Antibody recognition of a Paenibacillus LytTR domain

The site on this LytTR family DNA-binding domain-containing protein from Paenibacillus posed a problem of mixed chemistry. Its strands and neighbouring helices presented aliphatic and aromatic groups among polar and charged ones, and an antibody Fv had to cover the former while accommodating the latter. All structures and outcomes here were computed, and none was measured.

Target sequence: MEIYGVGASADGKDIQKFDLMEDVEYIKVRNKIPVFHTTKGVFYQVVTLKQLEAWLYPYGFRKLDKTNLVNIAKITKVDYENRLVYFENGSYTTVSIYKLPELKKMLEERDDIL

Starting Fv: VH: QVQLVQSGAEVKKPGSSVKVSCKASGGSINDFIVSWVRQAPGQGLEWMGWIIPILGITNYAQKFQGRVIITADESSNTAYMELNSLKSEDTAVYYCAKIDWLFLMPPPSPDPSDEYIWGQGTMVTVSS VL: DIVLTQTPLSLPVSLGDQASISCRSSQSLLDSNGVNFLHWYLQKPGQSPKLLIYKASNRASGVPDRFSGSGSGTDFTLKISRVEAEDLGVYFCSQIVNFLQITFGAGTKLELK

Predicted complex (target, then binder):
Amino acid sequence: MEIYGVGASADGKDIQKFDLMEDVEYIKVRNKIPVFHTTKGVFYQVVTLKQLEAWLYPYGFRKLDKTNLVNIAKITKVDYENRLVYFENGSYTTVSIYKLPELKKMLEERDDIL
Amino acid sequence: QVQLVQSGAEVKKPGSSVKVSCKASGGSINDFIVSWVRQAPGQGLEWMGWIIPILGITNYAQKFQGRVIITADESSNTAYMELNSLKSEDTAVYYCAKIDWLFLMPPPSPDPSDEYIWGQGTMVTVSS
Amino acid sequence: DIVLTQTPLSLPVSLGDQASISCRSSQSLLDSNGVNFLHWYLQKPGQSPKLLIYKASNRASGVPDRFSGSGSGTDFTLKISRVEAEDLGVYFCSQIVNFLQITFGAGTKLELK
């Protein structure tokens, strides 16, 4: 599914397409705006994290911490001691202690399907 | 619900400039895209450009590139459109409009009532 | 630039008639997700435009079901099953397929015979 975002170009006219499920690893709020961390770069959208959570839930995105929304299919490793989830490119985001049991269950279900 | 209130009618001479304001209420101007559209008397709608206020990013229609400047001021919750080097064919009603980013997304926006909200329009008359 | 061509430019009707308005695009408005980024507006006399139909076929909030949109790619149609007095005005199609460019059709004036 192709979607649009504003790229982090210095010129500020960088509207780019990227694929929601293939390219997006996680979304994190920065300065009150959601930032899409993708394999093709960093992109912004003028929406709220709450709107994205509701909209992206059917596509396998889950809130793992207060300020993020994570593509569960893209997690490659979990550091349970430090509460970090990692992606193939070495980027990472946080998971709250309250979400760890749910995350373990989601990863088991994902891996059983594979 | 967001409302957009524009500045009053203006009469201008050829070669001068006009700056139309568009004040948002019921929401922050940083939460949406502001588009500018004009309509000459008895004519259709003509898109001029837009701004993403929170990012400060603008995009202008090619016809207006070099003559139009679109800005936004967070402290006054107001967008502005300035049109320079006015000609008689610039006589029109100028509208600002809110565009919701979710309206551009592949799934439909969850609340279509927020998708396109237009200001009341500002008549600009250019006469010698 | 994408050009939108509306036909007819003027549509005289009697109340209770069915009305049909065409919008043709110089380029496809169908994106890679199968969504048509074509919208319809009504501008009543002395008023700002108001959204009627978004993404070719979806009615905006509060729009009666006598309004319907159809079509895909380059050819789109707005239909009014039974015209009422409040439906009179100018109808515009609009596109924003790449977000970088917004264009409008010339308009179709729906008016009484």

HC and LC mark the antibody's heavy and light chains, each numbered sequentially; residues without either prefix belong to the target. Each mutant was compared with the template, the best design up to that point.

1. Relative to the starting template, HC W101I with LC F99Y was predicted to bind far worse. The indole of HC W101, in CDR-H3, had lain across G5, V6, Q45, V46 and V47, while LC F99 had met I15. The mutant could not be placed reliably on the target. Losing so broad a ring was a plausible cause, although the two mutations were not separated.

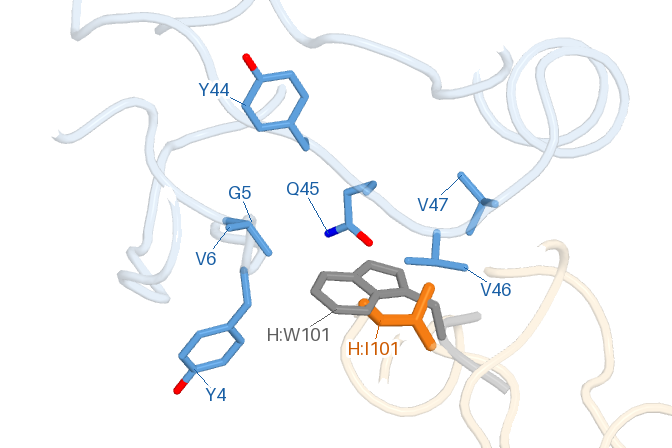
HC W101I near G5, V6 and Q45 to V47, with the old side chain gray, the new one orange and target residues blue. Here and below, any dashes link polar atoms that lie close in one sampled model; the description keeps to bonds found in a majority of the models.

2. Consider HC D31Q/S109P, which improved predicted binding and became the template. In CDR-H1, HC D31 had grazed V46, and glutamine brushed T48 as well. In CDR-H3, HC S109 had lacked a lasting contact, and proline just reached W55. Such light contacts explained little, though proline may have stiffened the loop.

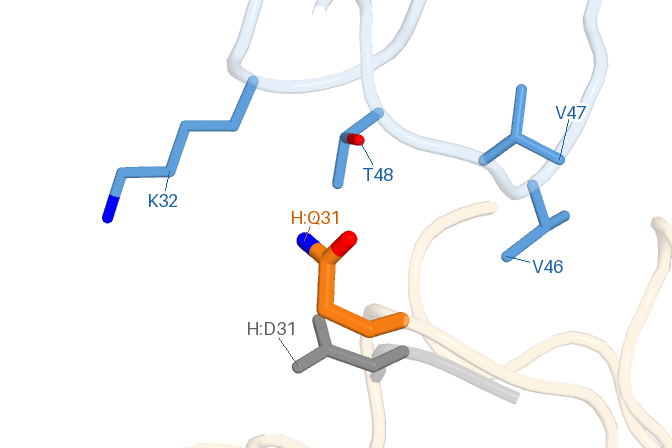
HC D31Q beside V46 and T48.

3. Once HC W50F/P106Y/P107L was introduced, the modelled binding became much looser. The smaller ring of HC F50 gave up I15. HC Y106 kept the proline's contact with I3 but lost M1, as did LC N33. HC L107 settled against W55, where proline had only skimmed M1 and Y59. The new contact apparently did not repay the losses.

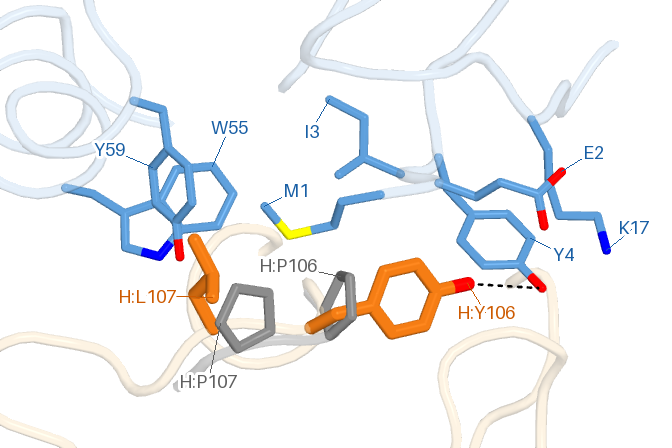
HC P106Y/P107L near M1, I3, W55 and Y59.

4. When HC I52R/L104G was introduced, what followed was far looser predicted binding, with no dependable pose. HC I52 in CDR-H2 had only brushed V6 and V46, and HC L104 had brushed Y4. A charge beside two valines could have been costly, as could a flexible glycine in CDR-H3.

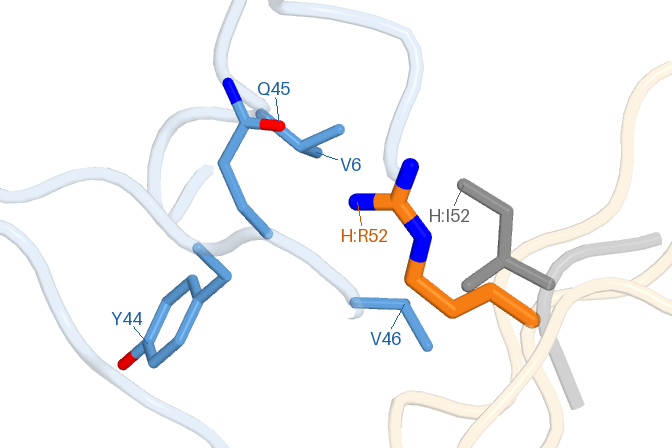
HC I52R near V6 and V46.

5. Through HC L55T/P107Q the template was modified, and its predicted affinity fell. HC L55 in CDR-H2 had rested against V6, I33 and Y44, whereas the shorter, polar threonine retained only Y44. HC Q107 improved on proline's faint contacts, lying against W55 and Y59 and hydrogen-bonding to the latter. Lost hydrophobic cover may have outweighed that gain.

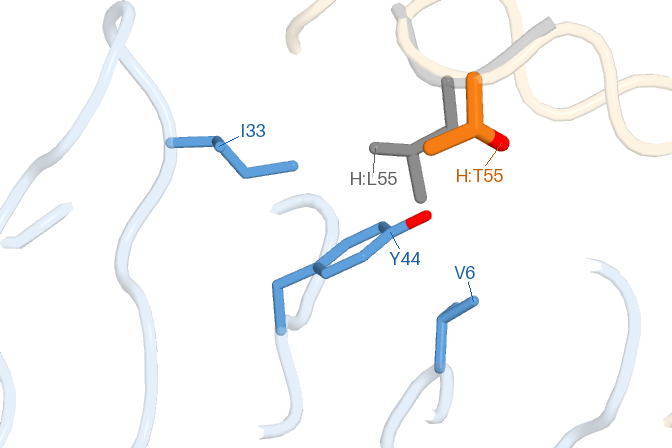
HC L55T with V6, I33 and Y44.

6. The mutant HC N30F/I57L with LC N33R looked, as modelled, like a much worse binder than the template. HC F30 lost the asparagine's light touch on V46. HC L57 reached V6, G12 and K13, where isoleucine had only grazed V6. LC R33 preserved the contact with M1 and the hydrogen bond to the E2 backbone, and also leaned on E2. These largely richer contacts did not explain the result.

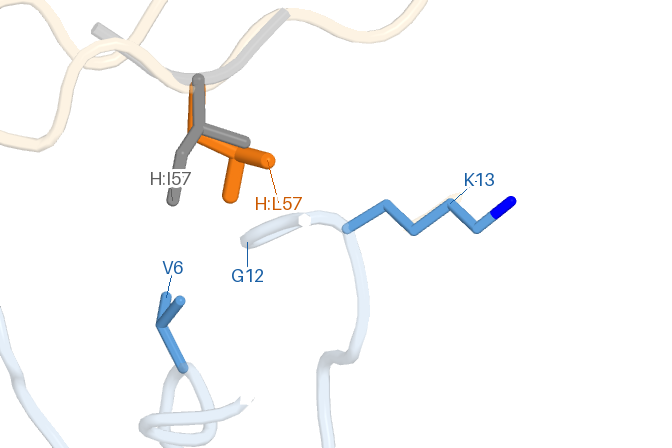
HC I57L with V6, G12 and K13.

7. Relative to the template, HC L55F/E115F with LC N98Y was predicted to bind better, and it was carried forward. HC F55 kept V6 and Y44 and exchanged I33 for K13. In CDR-L3, LC Y98 replaced a hydrogen bond to Y4 with packing against it, while HC position 115 remained out of steady contact. Nearby, HC I57 gained V6, HC L102 gained W55 and HC M105 gained Y4, although HC W50 released I15. Broader nonpolar contact seemed helpful, but no single mutation could be credited.

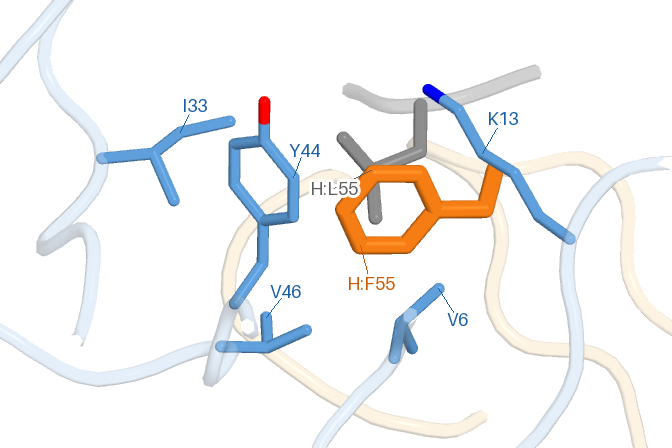
HC L55F among V6, K13, I33 and Y44.

8. Consider HC F55I/I57D, which greatly worsened predicted binding. Both original side chains had covered V6 and K13. HC I55 held only Y44, and HC D57 kept K13 and hydrogen-bonded to Y44, so neither covered V6. HC M105 also left Y4. Like threonine, the β-branched isoleucine at HC position 55 seemed to lack the necessary reach.

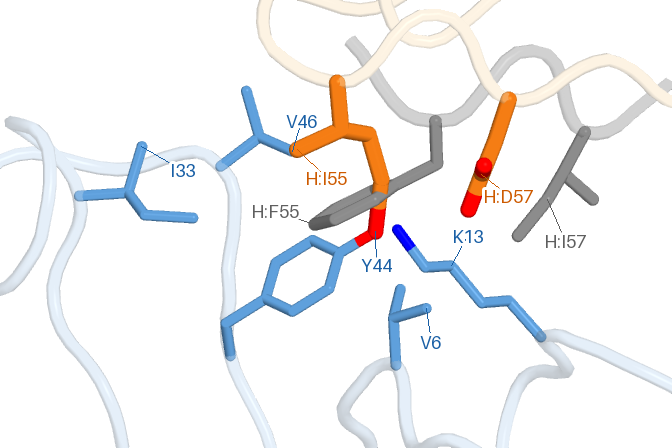
HC F55I/I57D with V6, K13 and Y44.

9. Once HC N30V/W101S was in place, the antibody was expected to bind far more loosely. HC V30 added only a glancing touch on I33 to that on V46. HC S101 hydrogen-bonded to Q45 and the V46 backbone, but the indole's extensive packing vanished, as did the contact of HC M105 with Y4. Even with a new salt bridge from HC E74 to K32, polar bonds appeared a poor substitute for buried surface.

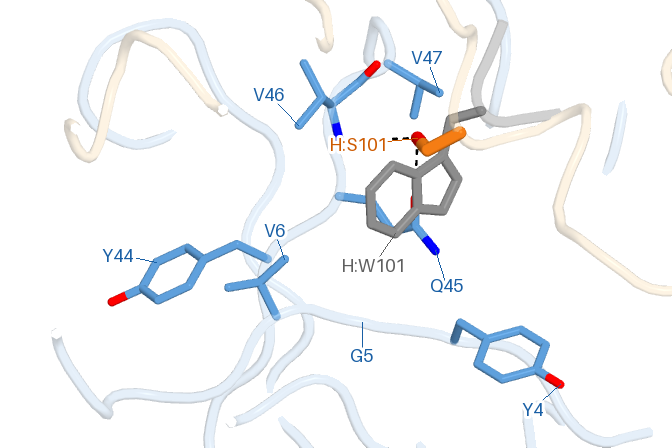
HC W101S with G5, V6 and Q45 to V47.

10. When HC F32L/P106F was introduced, much looser binding was predicted. HC L32 lost a slight contact with V46. HC F106 reached I3, L52 and L56, where proline had met M1, and the antibody shifted. HC I33 gained V46, HC L102 gained Y4 and HC F103 gained W55, but HC W101 came away from G5, V6 and Q45. As with tyrosine, an aromatic ring at HC position 106 may have disturbed a loop shape that proline supported.

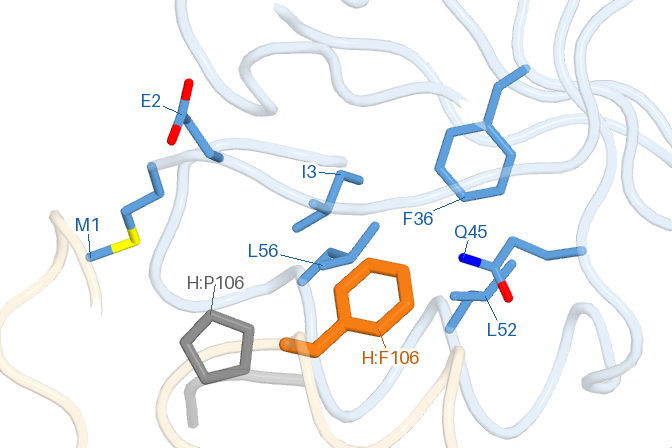
HC P106F with M1, I3, L52 and L56.

11. With HC W101F and LC N33D, computed affinity fell steeply, and no trustworthy pose emerged. Phenylalanine offered less surface than the indole that had spanned the G5 and V46 segments. LC N33 in CDR-L1 had met M1 and E2 and bonded to the E2 backbone; aspartate lacked its side-chain donor and risked repelling the glutamate. Either mutation could have been responsible.

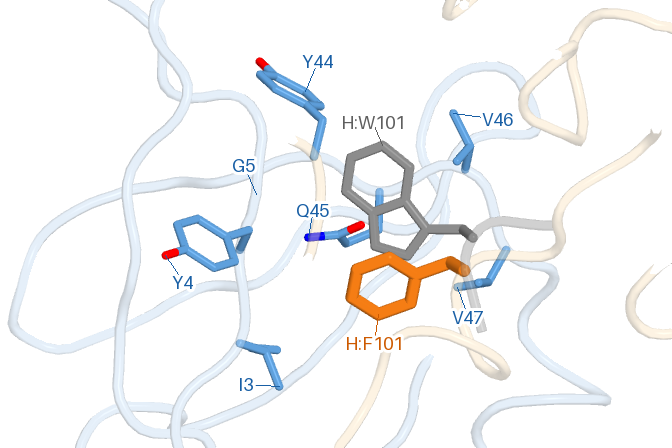
HC W101F near G5 and Q45 to V47.

12. The mutant HC P107Y with LC L100K looked, as modelled, like a better binder and became the template. HC P107 had by then been resting on M1, W55 and Y59. Tyrosine kept M1, and its backbone hydrogen-bonded to W55. HC P106 formed a backbone bond to W55 too, and HC P109 settled on A54 and W55. LC position 100 made no lasting contact in either form. Better seating of CDR-H3 on the helix was a likely explanation, though the tyrosine was not tested alone.

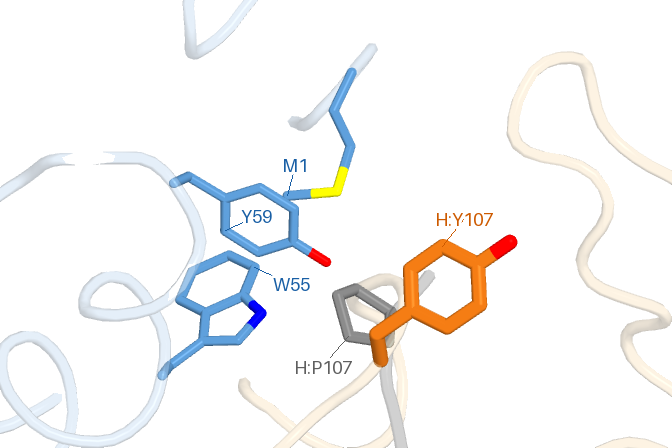
HC P107Y with M1, W55 and Y59.

13. Relative to the template, HC D100L with LC N33S was expected to bind far worse. HC L100 lost the aspartate's faint contact with Q51. LC S33 merely grazed M1 and E2 and lacked the asparagine's bond to the E2 backbone. The pose moved: HC W50 gained I15, HC F103 gained Q45 and HC P106 gained Y59, but HC F55 lost K13, HC I57 lost V6 and HC W101 lost G5. Either replaced residue may have helped to orient the antibody.

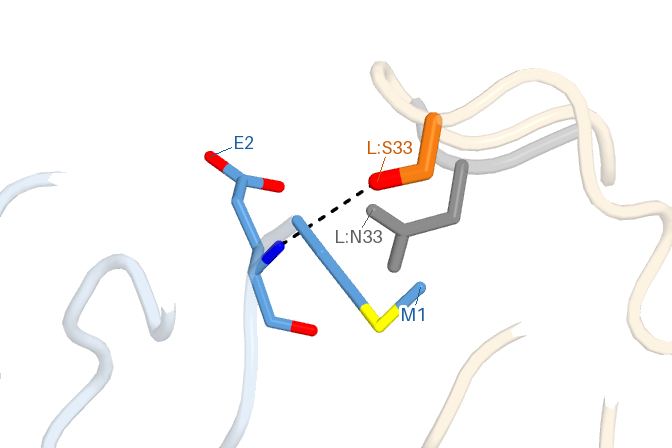
LC N33S beside M1 and E2.

14. Consider HC F55L with LC S32R/Y98H, which sharply worsened predicted binding. HC L55 kept V6 and Y44 and recovered I33, but surrendered K13 and V46. LC R32 turned a hydrogen bond with E2 into a salt bridge, while LC H98 lost Y4. Although HC Y107 now lay against W55, both backbone bonds to that residue disappeared, along with its contact with HC M105. The ion pair and new contacts with I15 and Q45 apparently did not compensate.

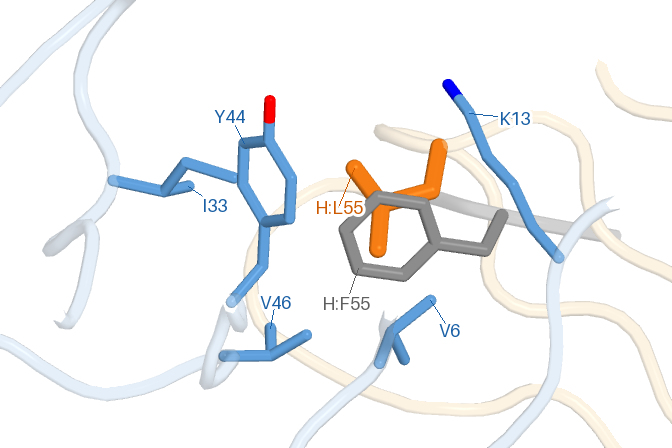
HC F55L with V6, K13, I33, Y44 and V46.

15. Once HC Y107M and LC S32D were introduced, the modelled binding loosened. HC M107 touched M1, W55 and Y59 but lacked the backbone bond to W55, which HC P108 now supplied. LC D32 replaced serine's hydrogen bond with a negative charge close to E2, a likely penalty. HC W50 and HC W101 gained I15, while contacts with K13, Q51 and Y4 were lost.

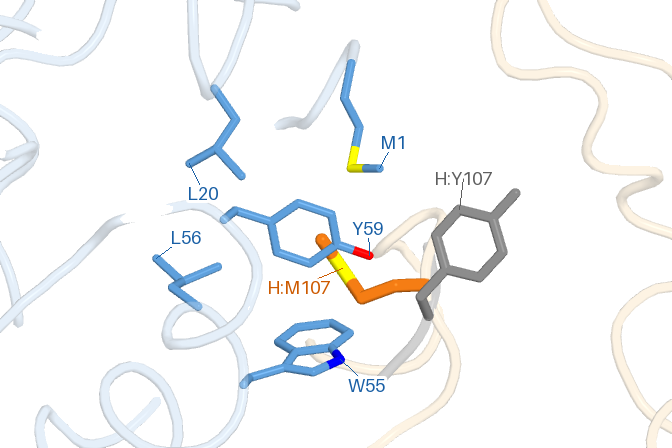
HC Y107M with M1, W55 and Y59.

The best design overall was mutant 12, which carried HC D31Q/L55F/P107Y/S109P/E115F and LC N98Y/L100K. It was predicted to bind far better than the starting Fv, through a confidently modelled interface.

Final Fv: VH: QVQLVQSGAEVKKPGSSVKVSCKASGGSINQFIVSWVRQAPGQGLEWMGWIIPIFGITNYAQKFQGRVIITADESSNTAYMELNSLKSEDTAVYYCAKIDWLFLMPYPPPDPSDFYIWGQGTMVTVSS VL: DIVLTQTPLSLPVSLGDQASISCRSSQSLLDSNGVNFLHWYLQKPGQSPKLLIYKASNRASGVPDRFSGSGSGTDFTLKISRVEAEDLGVYFCSQIVYFKQITFGAGTKLELK

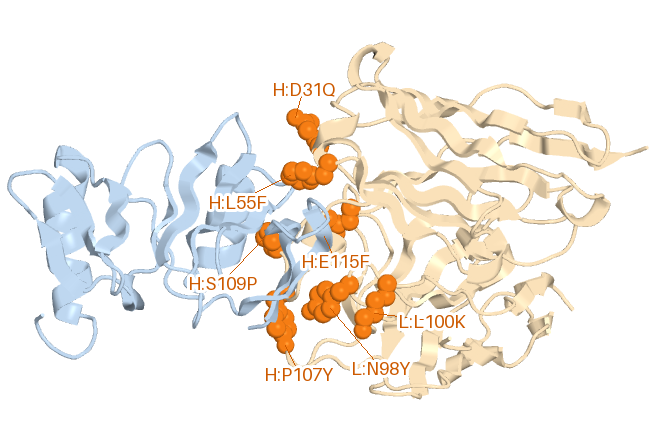
The final complex, with the target pale blue, the antibody pale orange and side chains differing from the start as orange spheres.

The predictions favored broad nonpolar cover with a few well-placed hydrogen bonds, though mutations always came in groups, so each preference remained an inference. At the centre, tryptophan at HC position 101 spanned G5, V6 and Q45 to V47. Beside it, HC F55 and HC I57 covered V6 and K13, the ring also reaching Y44 and V46, while HC I54 met I33. Around W55, the favored arrangement combined hydrophobic HC L102 and HC M105, prolines at HC positions 106 and 109, and backbone bonds from HC P106 and HC Y107. Y4 suited the aromatic LC Y98 and LC F99, and E2 suited the neutral hydrogen-bonding LC S32 and LC N33.

The predictions disfavored smaller residues at HC position 101, β-branched ones at HC position 55, aromatic ones at HC position 106, and either charge at LC positions 32 and 33. New hydrogen bonds and salt bridges did not rescue mutants that had given up hydrophobic packing.